Swaps in a helical minibinder against a Levilactobacillus brevis DUF5626 protein

The surface covered by the binder consisted mainly of beta strands and their neighbouring loops, with acidic and polar side chains set among aromatic residues and methionines. It belonged to the DUF5626 domain-containing protein of Levilactobacillus brevis, and the binder was a three-helix miniprotein of 73 residues. Nothing was measured experimentally; all structures and binding effects were computational predictions.

Target sequence: MWHKFIKATLCLVGMVTIGSITPTAQASKVVTSMPTVLRGTWHFNMDNENKNTYSFNKHSVKEVTKNGGYTDTTKSKLVKKLGNNEMKDIVVEKQHNGWYGMMWSGTDGILVIKPGNYKLHGKKYHVLYMRDLGWGGRMDKKITTYVAFTHNFSGVHTKSVSTKGMLK

Starting binder sequence: SLTMEDVEELEERMMKAYSEYKNGESSPETAKNELKSLFDELFRSPPSDDEEVESRKKVLRANLEFTLMRVSA

A script chose the swaps, all of them in the binder. Each candidate was made from and compared with the parent sequence, meaning the best design up to that point.

The first candidate was Phe66Asn + Arg70His, in helix 3. Phe66 had rested on target Trp104, Thr107 and Asp132, and Arg70 had formed salt bridges with target Asp108 and Asp132. The pair was predicted to yield a looser binder and was dropped. In a shifted pose, Asn66 touched only target Asp132, while His70 hydrogen-bonded to the target backbone but made neither salt bridge. Losing positive charge beside an acidic patch, along with nonpolar contact, probably accounted for the decline.

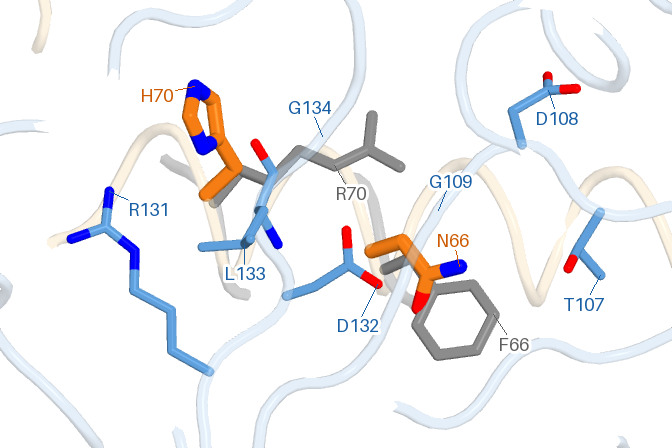
Phe66Asn + Arg70His near target Thr107, Asp108 and Asp132, with old side chains gray, new ones orange and target residues blue. Dashes in these pictures mark polar contacts in a single prediction; a bond that most other predictions lack is treated as absent in the text.

Asp40Thr + Phe43Met + Arg44His changed helix 2. Asp40 had grazed target Tyr70, Phe43 had lain against target Asn67, Tyr70 and Asp72, and Arg44 had hydrogen-bonded to that tyrosine. When these swaps were made, predicted binding went up, and the candidate became the parent sequence. The binder shifted, Thr40 and His44 both hydrogen-bonded to target Asn67, and Met43 added target Thr71 to the old contacts. Neutral polar groups and a flexible chain may have suited this polar strand, although no swap could be credited alone.

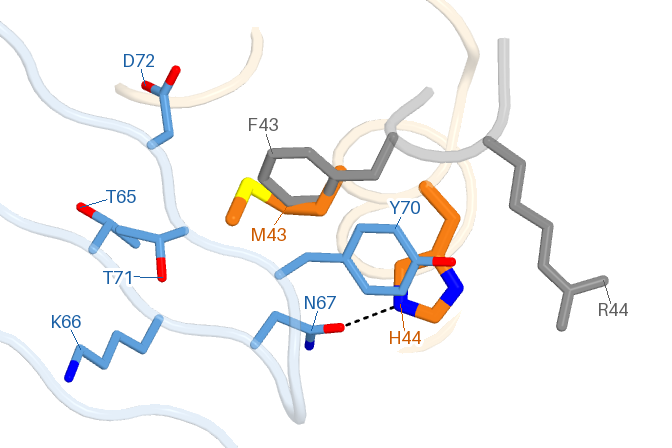
Phe43Met + Arg44His beside target Asn67, Tyr70, Thr71 and Asp72.

His44Lys + Phe66Met replaced the histidine bonded to target Asn67 and the ring lying on target Trp104, Thr107 and Asp132. With these swaps, the modelled association seemed to deteriorate, and the parent sequence stayed. Lys44 still touched target Tyr70 but lost the hydrogen bond, whereas Met66 kept the ring's partners. The missing bond was a plausible cause, though a poorer methionine fit could not be excluded.

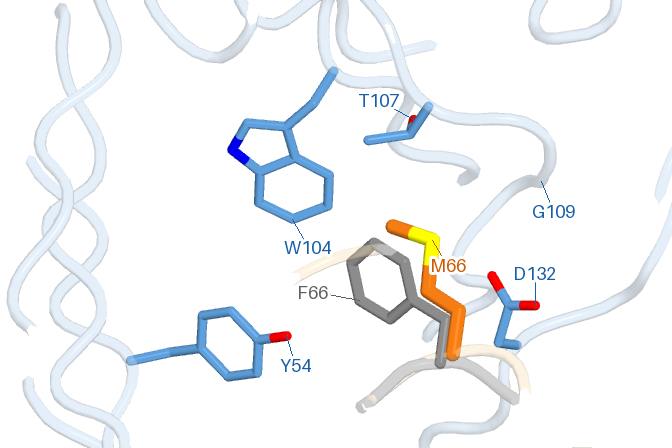
Phe66Met beside target Trp104, Thr107 and Asp132.

Next came Glu11Asp + Arg61Tyr + Leu68Ser. Glu11 had lacked a lasting partner, Arg61 had paired with target Glu63 and Asp72, and Leu68 had touched target Met46. The swaps severely undermined the predicted interaction and were discarded. The pose moved, and Asp11 gained a salt bridge to target Lys7, but Tyr61 merely leaned on target Thr65 and Asp72. Ser68 still reached the methionine. Removing a cation from between two target acids was probably costly.

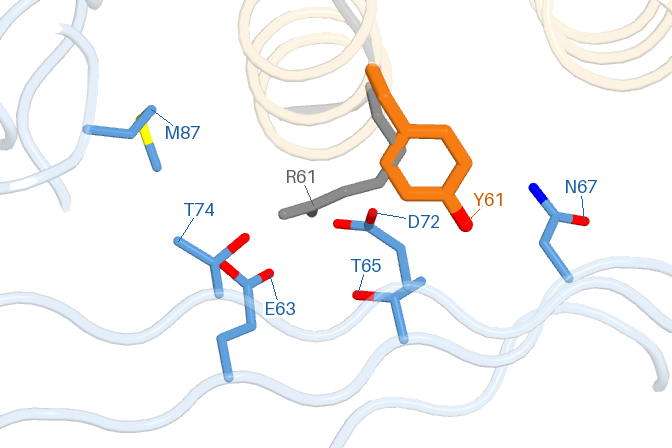
Arg61Tyr among target Glu63, Thr65, Asp72 and Thr74.

Phe66Trp + Met69Arg altered the ring on target Trp104 and a methionine nestled among target Phe44, Leu111, Met130 and Tyr146. Applied to the parent sequence, it yielded a far looser binder in the prediction and was rejected. No reliable pose emerged, so new contacts were unknown. A charge in that largely hydrophobic pocket would be expected to fit badly, and the larger ring may have added crowding.

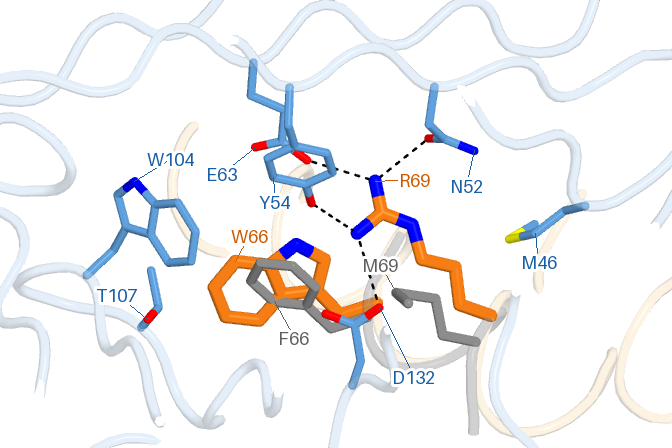
Phe66Trp + Met69Arg with target Met46, Tyr54, Trp104 and Asp132.

Glu11Met + Met69Phe changed the same pocket residue together with the unengaged glutamate of helix 1. With both swaps made, computed binding went down sharply, and neither was kept. Met11 found no stable partner. Phe69 retained most of the pocket contacts, gaining target Met46 and losing target Met130. The contacts did not explain so large a fall, though a rigid ring may have fitted less well than a pliable methionine.

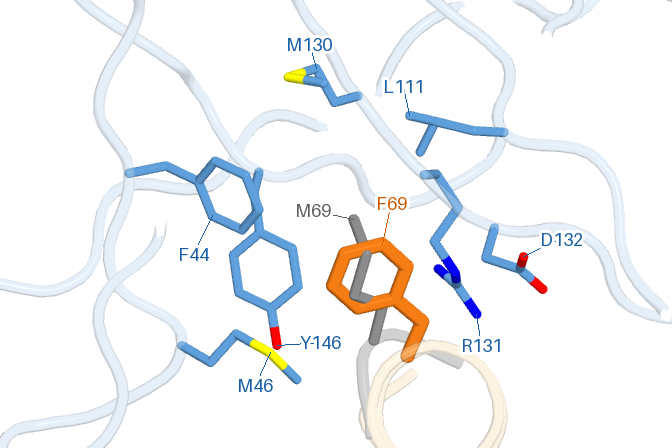
Met69Phe among target Phe44, Met46, Leu111, Met130 and Tyr146.

In Met43Asp + Ala73Trp, the methionine had covered target Asn67, Tyr70, Thr71 and Asp72, and the terminal alanine had sat against target Thr144 and Tyr146. The predicted association seemed to deteriorate greatly, leaving the parent sequence in place. The binder could not be positioned with confidence. Repulsion between Asp43 and target Asp72, or too much bulk at the binder's end, could each have been responsible.

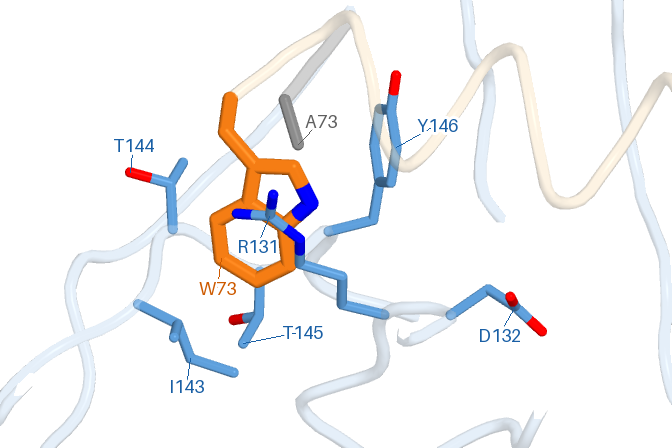
Ala73Trp, overlaid on the parent pose, near target Arg131, Thr144 and Tyr146.

Asn63His + Glu65Phe replaced two polar residues in helix 3. Asn63 had hydrogen-bonded to the backbone of target Asp108, and Glu65 to target Tyr54, despite lying close to the like charge of target Glu63. The swaps undermined the modelled interaction and were dropped. His63 bonded to the backbone of target Gly106 instead, Phe65 met target Phe44 and Met46, and binder Arg61 lost its bridge to target Glu63. The added packing apparently did not repay the disturbed polar contacts.

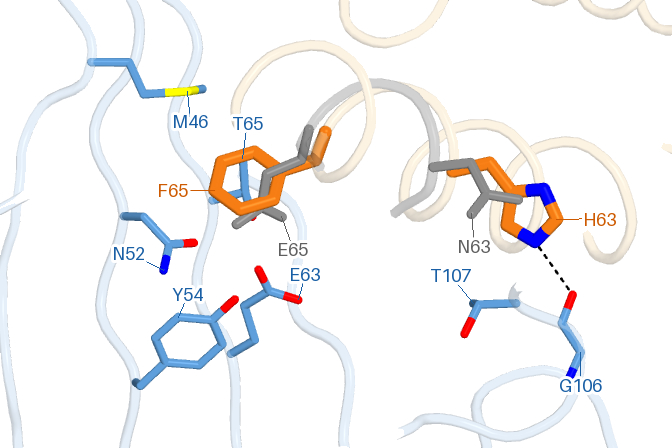
Asn63His + Glu65Phe near target Met46, Tyr54, Gly106 and Thr107.

Met14Arg + Lys36Phe involved a helix 1 methionine with no regular target contact and a helix 2 lysine paired with target Asp47. It was predicted to yield a tighter binder and became the parent sequence. Arg14 formed a salt bridge with target Asp108, while Phe36 settled against target Met46 and Asn50. The design thus traded one salt bridge for another and covered a nonpolar side chain, and either swap might have supplied the gain.

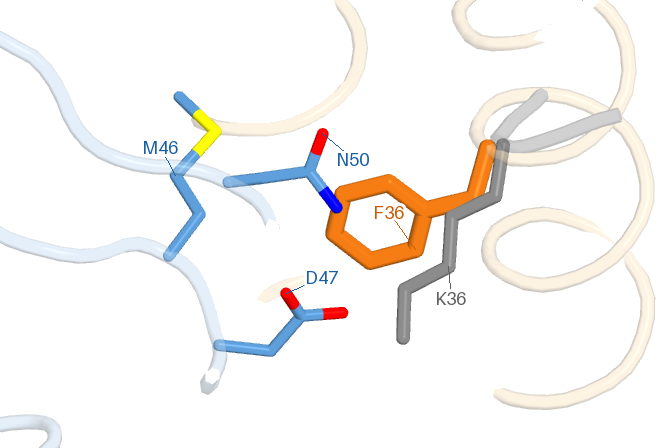
Lys36Phe beside target Met46, Asp47 and Asn50.

Glu11Val + Arg61Glu + Phe66Tyr followed. Glu11 had come to lie near target Asp108, Arg61 still bridged target Glu63 and Asp72, and Phe66 touched target Trp104, Thr107, Gly109 and Asp132. When the three were swapped, predicted binding went down steeply, and the candidate was discarded. No dependable pose was found. Placing Glu61 between two target acids was the likeliest problem, although the other swaps may have contributed.

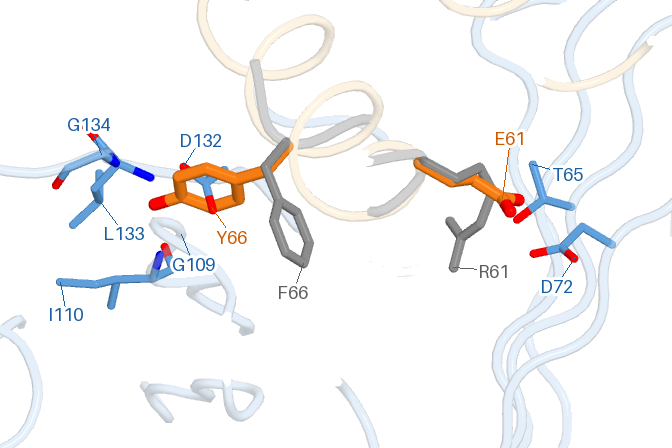
Arg61Glu + Phe66Tyr, overlaid on the parent pose, near target Thr65, Asp72 and Asp132.

Glu11Arg + Phe39Leu reversed the charge near target Asp108 and shrank a residue lying on target Asn50, Thr65 and Asn67. With this pair, the computed association seemed to deteriorate badly, so it was not carried forward. Neither new side chain held a steady contact, the pose shifted, and hydrogen bonds to target Glu86 and Tyr54 disappeared. The damage may have come from that wider rearrangement, which could not be assigned to either swap from this candidate.

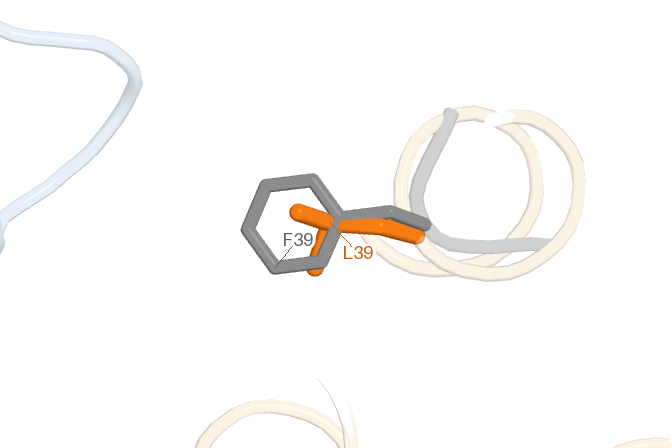
Phe39Leu, with the parent binder overlaid on the new pose and no target residue near enough to draw.

Thr40Ser + Asn63Arg + Glu65Ile changed residues hydrogen-bonded to target Asn67, the Asp108 backbone and Tyr54, respectively. The predicted interaction was heavily undermined, and the parent sequence stood. Arg63 reached target Glu86 and the Gly106 backbone, and Ile65 touched target Met46 and Thr65. However, neither Ser40 nor binder His44 kept its bond to target Asn67, suggesting that the new contacts were poor substitutes for the old network.

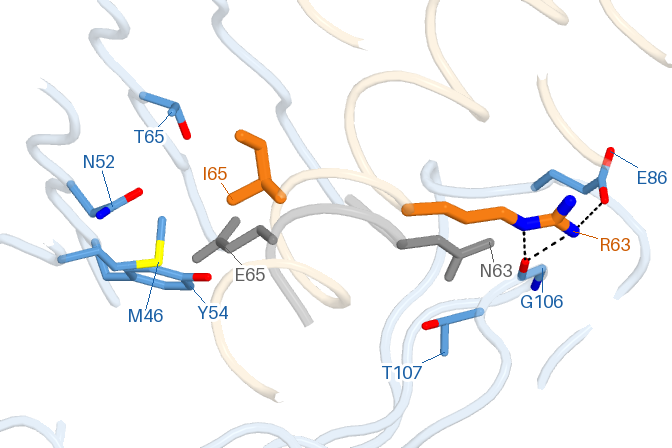
Asn63Arg + Glu65Ile near target Met46, Thr65, Glu86 and Gly106.

Ala62Arg + Phe66Gly altered positions one turn apart in helix 3. Ala62 had touched only target Met87, while Phe66 had covered target Trp104, Thr107, Gly109 and Asp132. The pair yielded a tighter binder in the model and was adopted as the parent sequence. Arg62 formed salt bridges with target Glu63 and Asp132, hydrogen-bonded to target Tyr54, and lay along target Met87, Trp104 and Thr107. Gly66 made almost no contact. Removing the ring probably opened room for arginine, whose long chain could take over the packing while its charged tip satisfied the acids. Neither swap was tried alone.

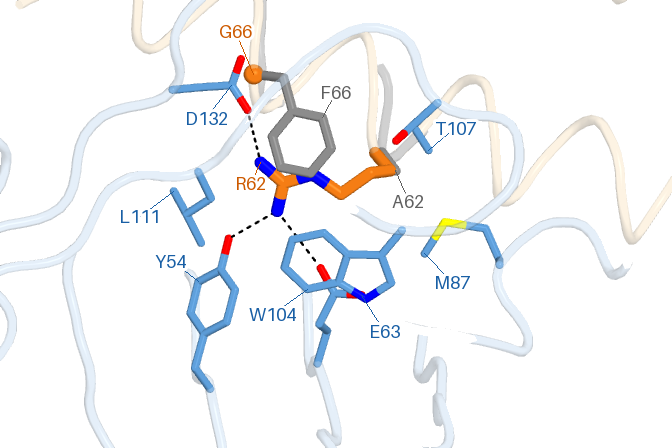
Ala62Arg + Phe66Gly among target Tyr54, Glu63, Met87, Trp104 and Asp132.

Phe39Leu + Glu65Val removed a ring from target Thr65 and Asn67 and a hydrogen bond from target Tyr54. Predicted binding stayed about where it was, and the parent sequence was retained. Both smaller side chains only brushed the target, while binder Phe36 gained contact with target Asp47. Neither old residue seemed essential here; for Glu65, relief from the nearby target Glu63 may have offset the lost bond.

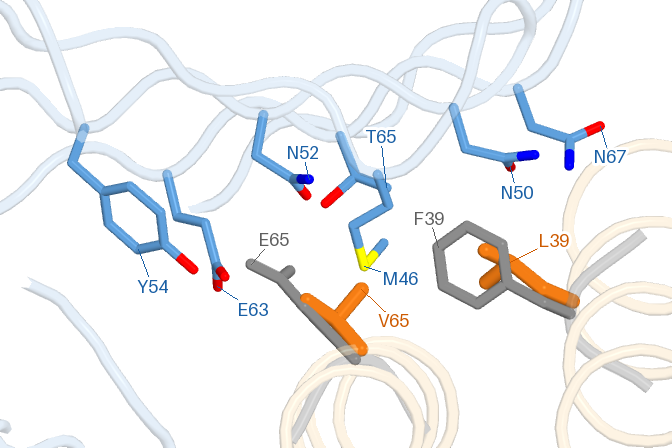
Phe39Leu + Glu65Val near target Asn50, Tyr54, Glu63 and Asn67.

Met15Lys + Tyr21Trp + Lys22Glu lay wholly in helix 1. Met15 had grazed target Asp108, Tyr21 had no consistent partner, and Lys22 had skimmed the target loop from Trp135 to Gly137. The modelled association seemed to hold, and the swaps were not adopted. Only Glu22 touched the target, and faintly, so these positions were probably too peripheral to matter much.

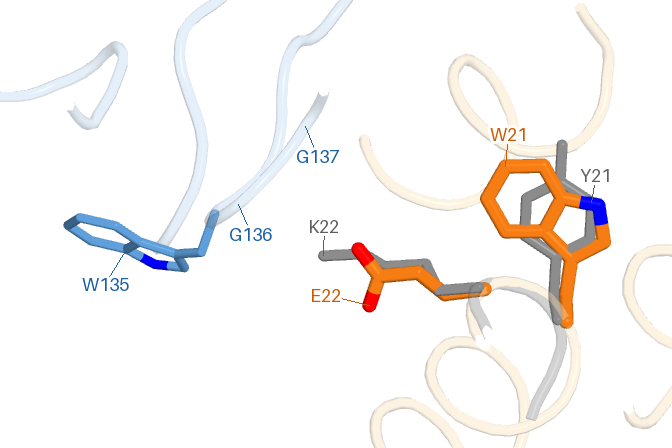
Tyr21Trp + Lys22Glu near target Trp135, Gly136 and Gly137.

Met43Lys + His44Lys replaced a methionine spread over target Thr65, Lys66, Asn67, Thr71 and Asp72, and a histidine engaging target Asn67 and Tyr70. The two lysines undermined the computed interaction and were rejected. Lys43 bonded to target Asn67, but Lys44 lost contact, binder Thr40 lost its hydrogen bond, and binder Phe36 left target Met46 and Asn50. Adjacent positive charges seemed to seat helix 2 less well than the residues they replaced.

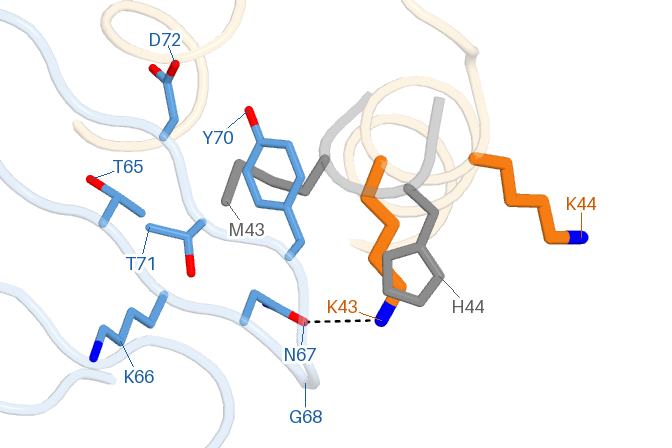
Met43Lys + His44Lys beside target Lys66, Asn67, Tyr70 and Asp72.

Ser1Pro + Glu65Val changed the binder's first residue, which had no stable contact, and the glutamate bonded to target Tyr54. It was predicted to yield a binder roughly equivalent to the parent sequence, which stayed. Pro1 remained unengaged and Val65 again made only glancing contacts, supporting the inference that Glu65 offered little net benefit.

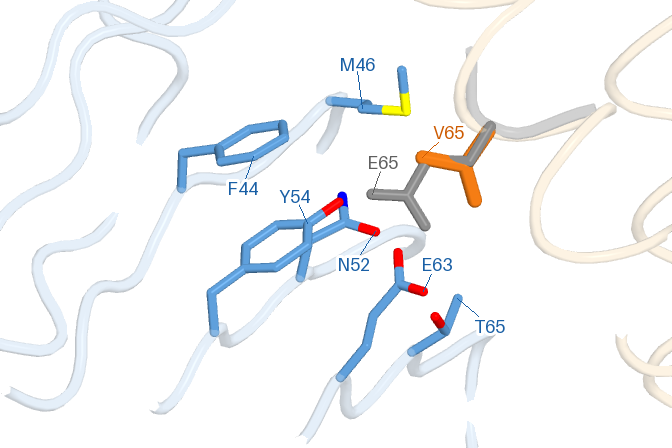
Glu65Val near target Met46, Asn52, Tyr54 and Glu63.

In Lys32Arg + Phe39Leu, the lysine had lacked a steady partner and the ring had rested on target Thr65 and Asn67. With both swaps made, predicted binding essentially stayed put, and neither was carried forward. Arg32 hydrogen-bonded to the backbone of target Met46, while Leu39 only skimmed target Asn50 and Asn67. Since leucine was again tolerated, the earlier fall with Glu11Arg + Phe39Leu probably reflected Arg11 or the different parent sequence.

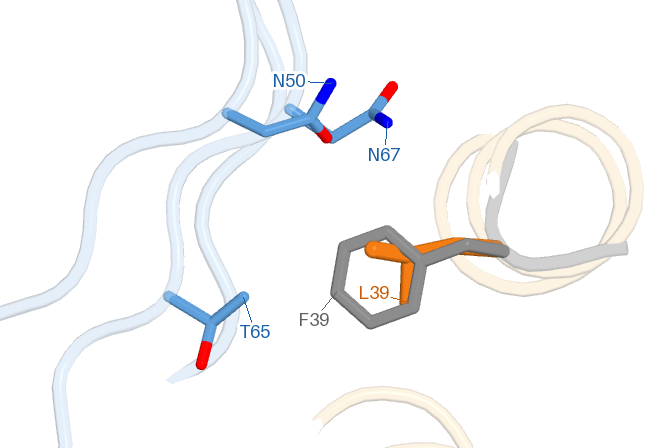
Phe39Leu beside target Asn50, Thr65 and Asn67.

The best design overall carried Met14Arg + Lys36Phe + Asp40Thr + Phe43Met + Arg44His + Ala62Arg + Phe66Gly. It was predicted to bind far better than the starting design, and its interface was modelled with confidence.

Final binder sequence: SLTMEDVEELEERRMKAYSEYKNGESSPETAKNELFSLFTELMHSPPSDDEEVESRKKVLRRNLEGTLMRVSA

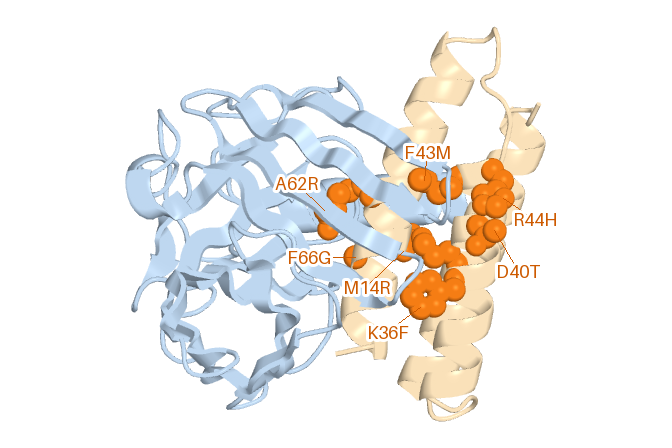
The final complex, with the target pale blue, the binder pale orange and side chains that differ from the start shown as orange spheres.

The predictions favored a binder whose helix 3 presented positive charge to the target's acids: Arg61 to target Glu63 and Asp72, Arg62 to target Glu63 and Asp132, and Arg70 to target Asp108 and Asp132, supported by Arg14 from helix 1. Arg62 came with glycine at binder position 66, which probably gave it space. They also favored a flexible Met69 in the pocket formed by target Phe44, Leu111, Met130 and Tyr146, and a small polar Asn63 against the target backbone. On helix 2, the preferred arrangement was aromatic Phe36 on target Met46, with Met43 providing packing and Thr40 and His44 hydrogen-bonding to target Asn67.

The predictions disfavored candidates that removed the charge at binder position 61 or 70, put a charged residue at 43 or lysine at 44, enlarged 63 or 73, or placed a ring or charge at 69. Every candidate altering binder Glu11 also fared much worse, though its contacts did not explain why. All of these swaps came in combinations, so individual blame remained an inference. Binder positions 1, 15, 21, 22 and 32 tolerated the swaps tried, as did 39 for leucine and 65 for valine in the final background, without any predicted gain.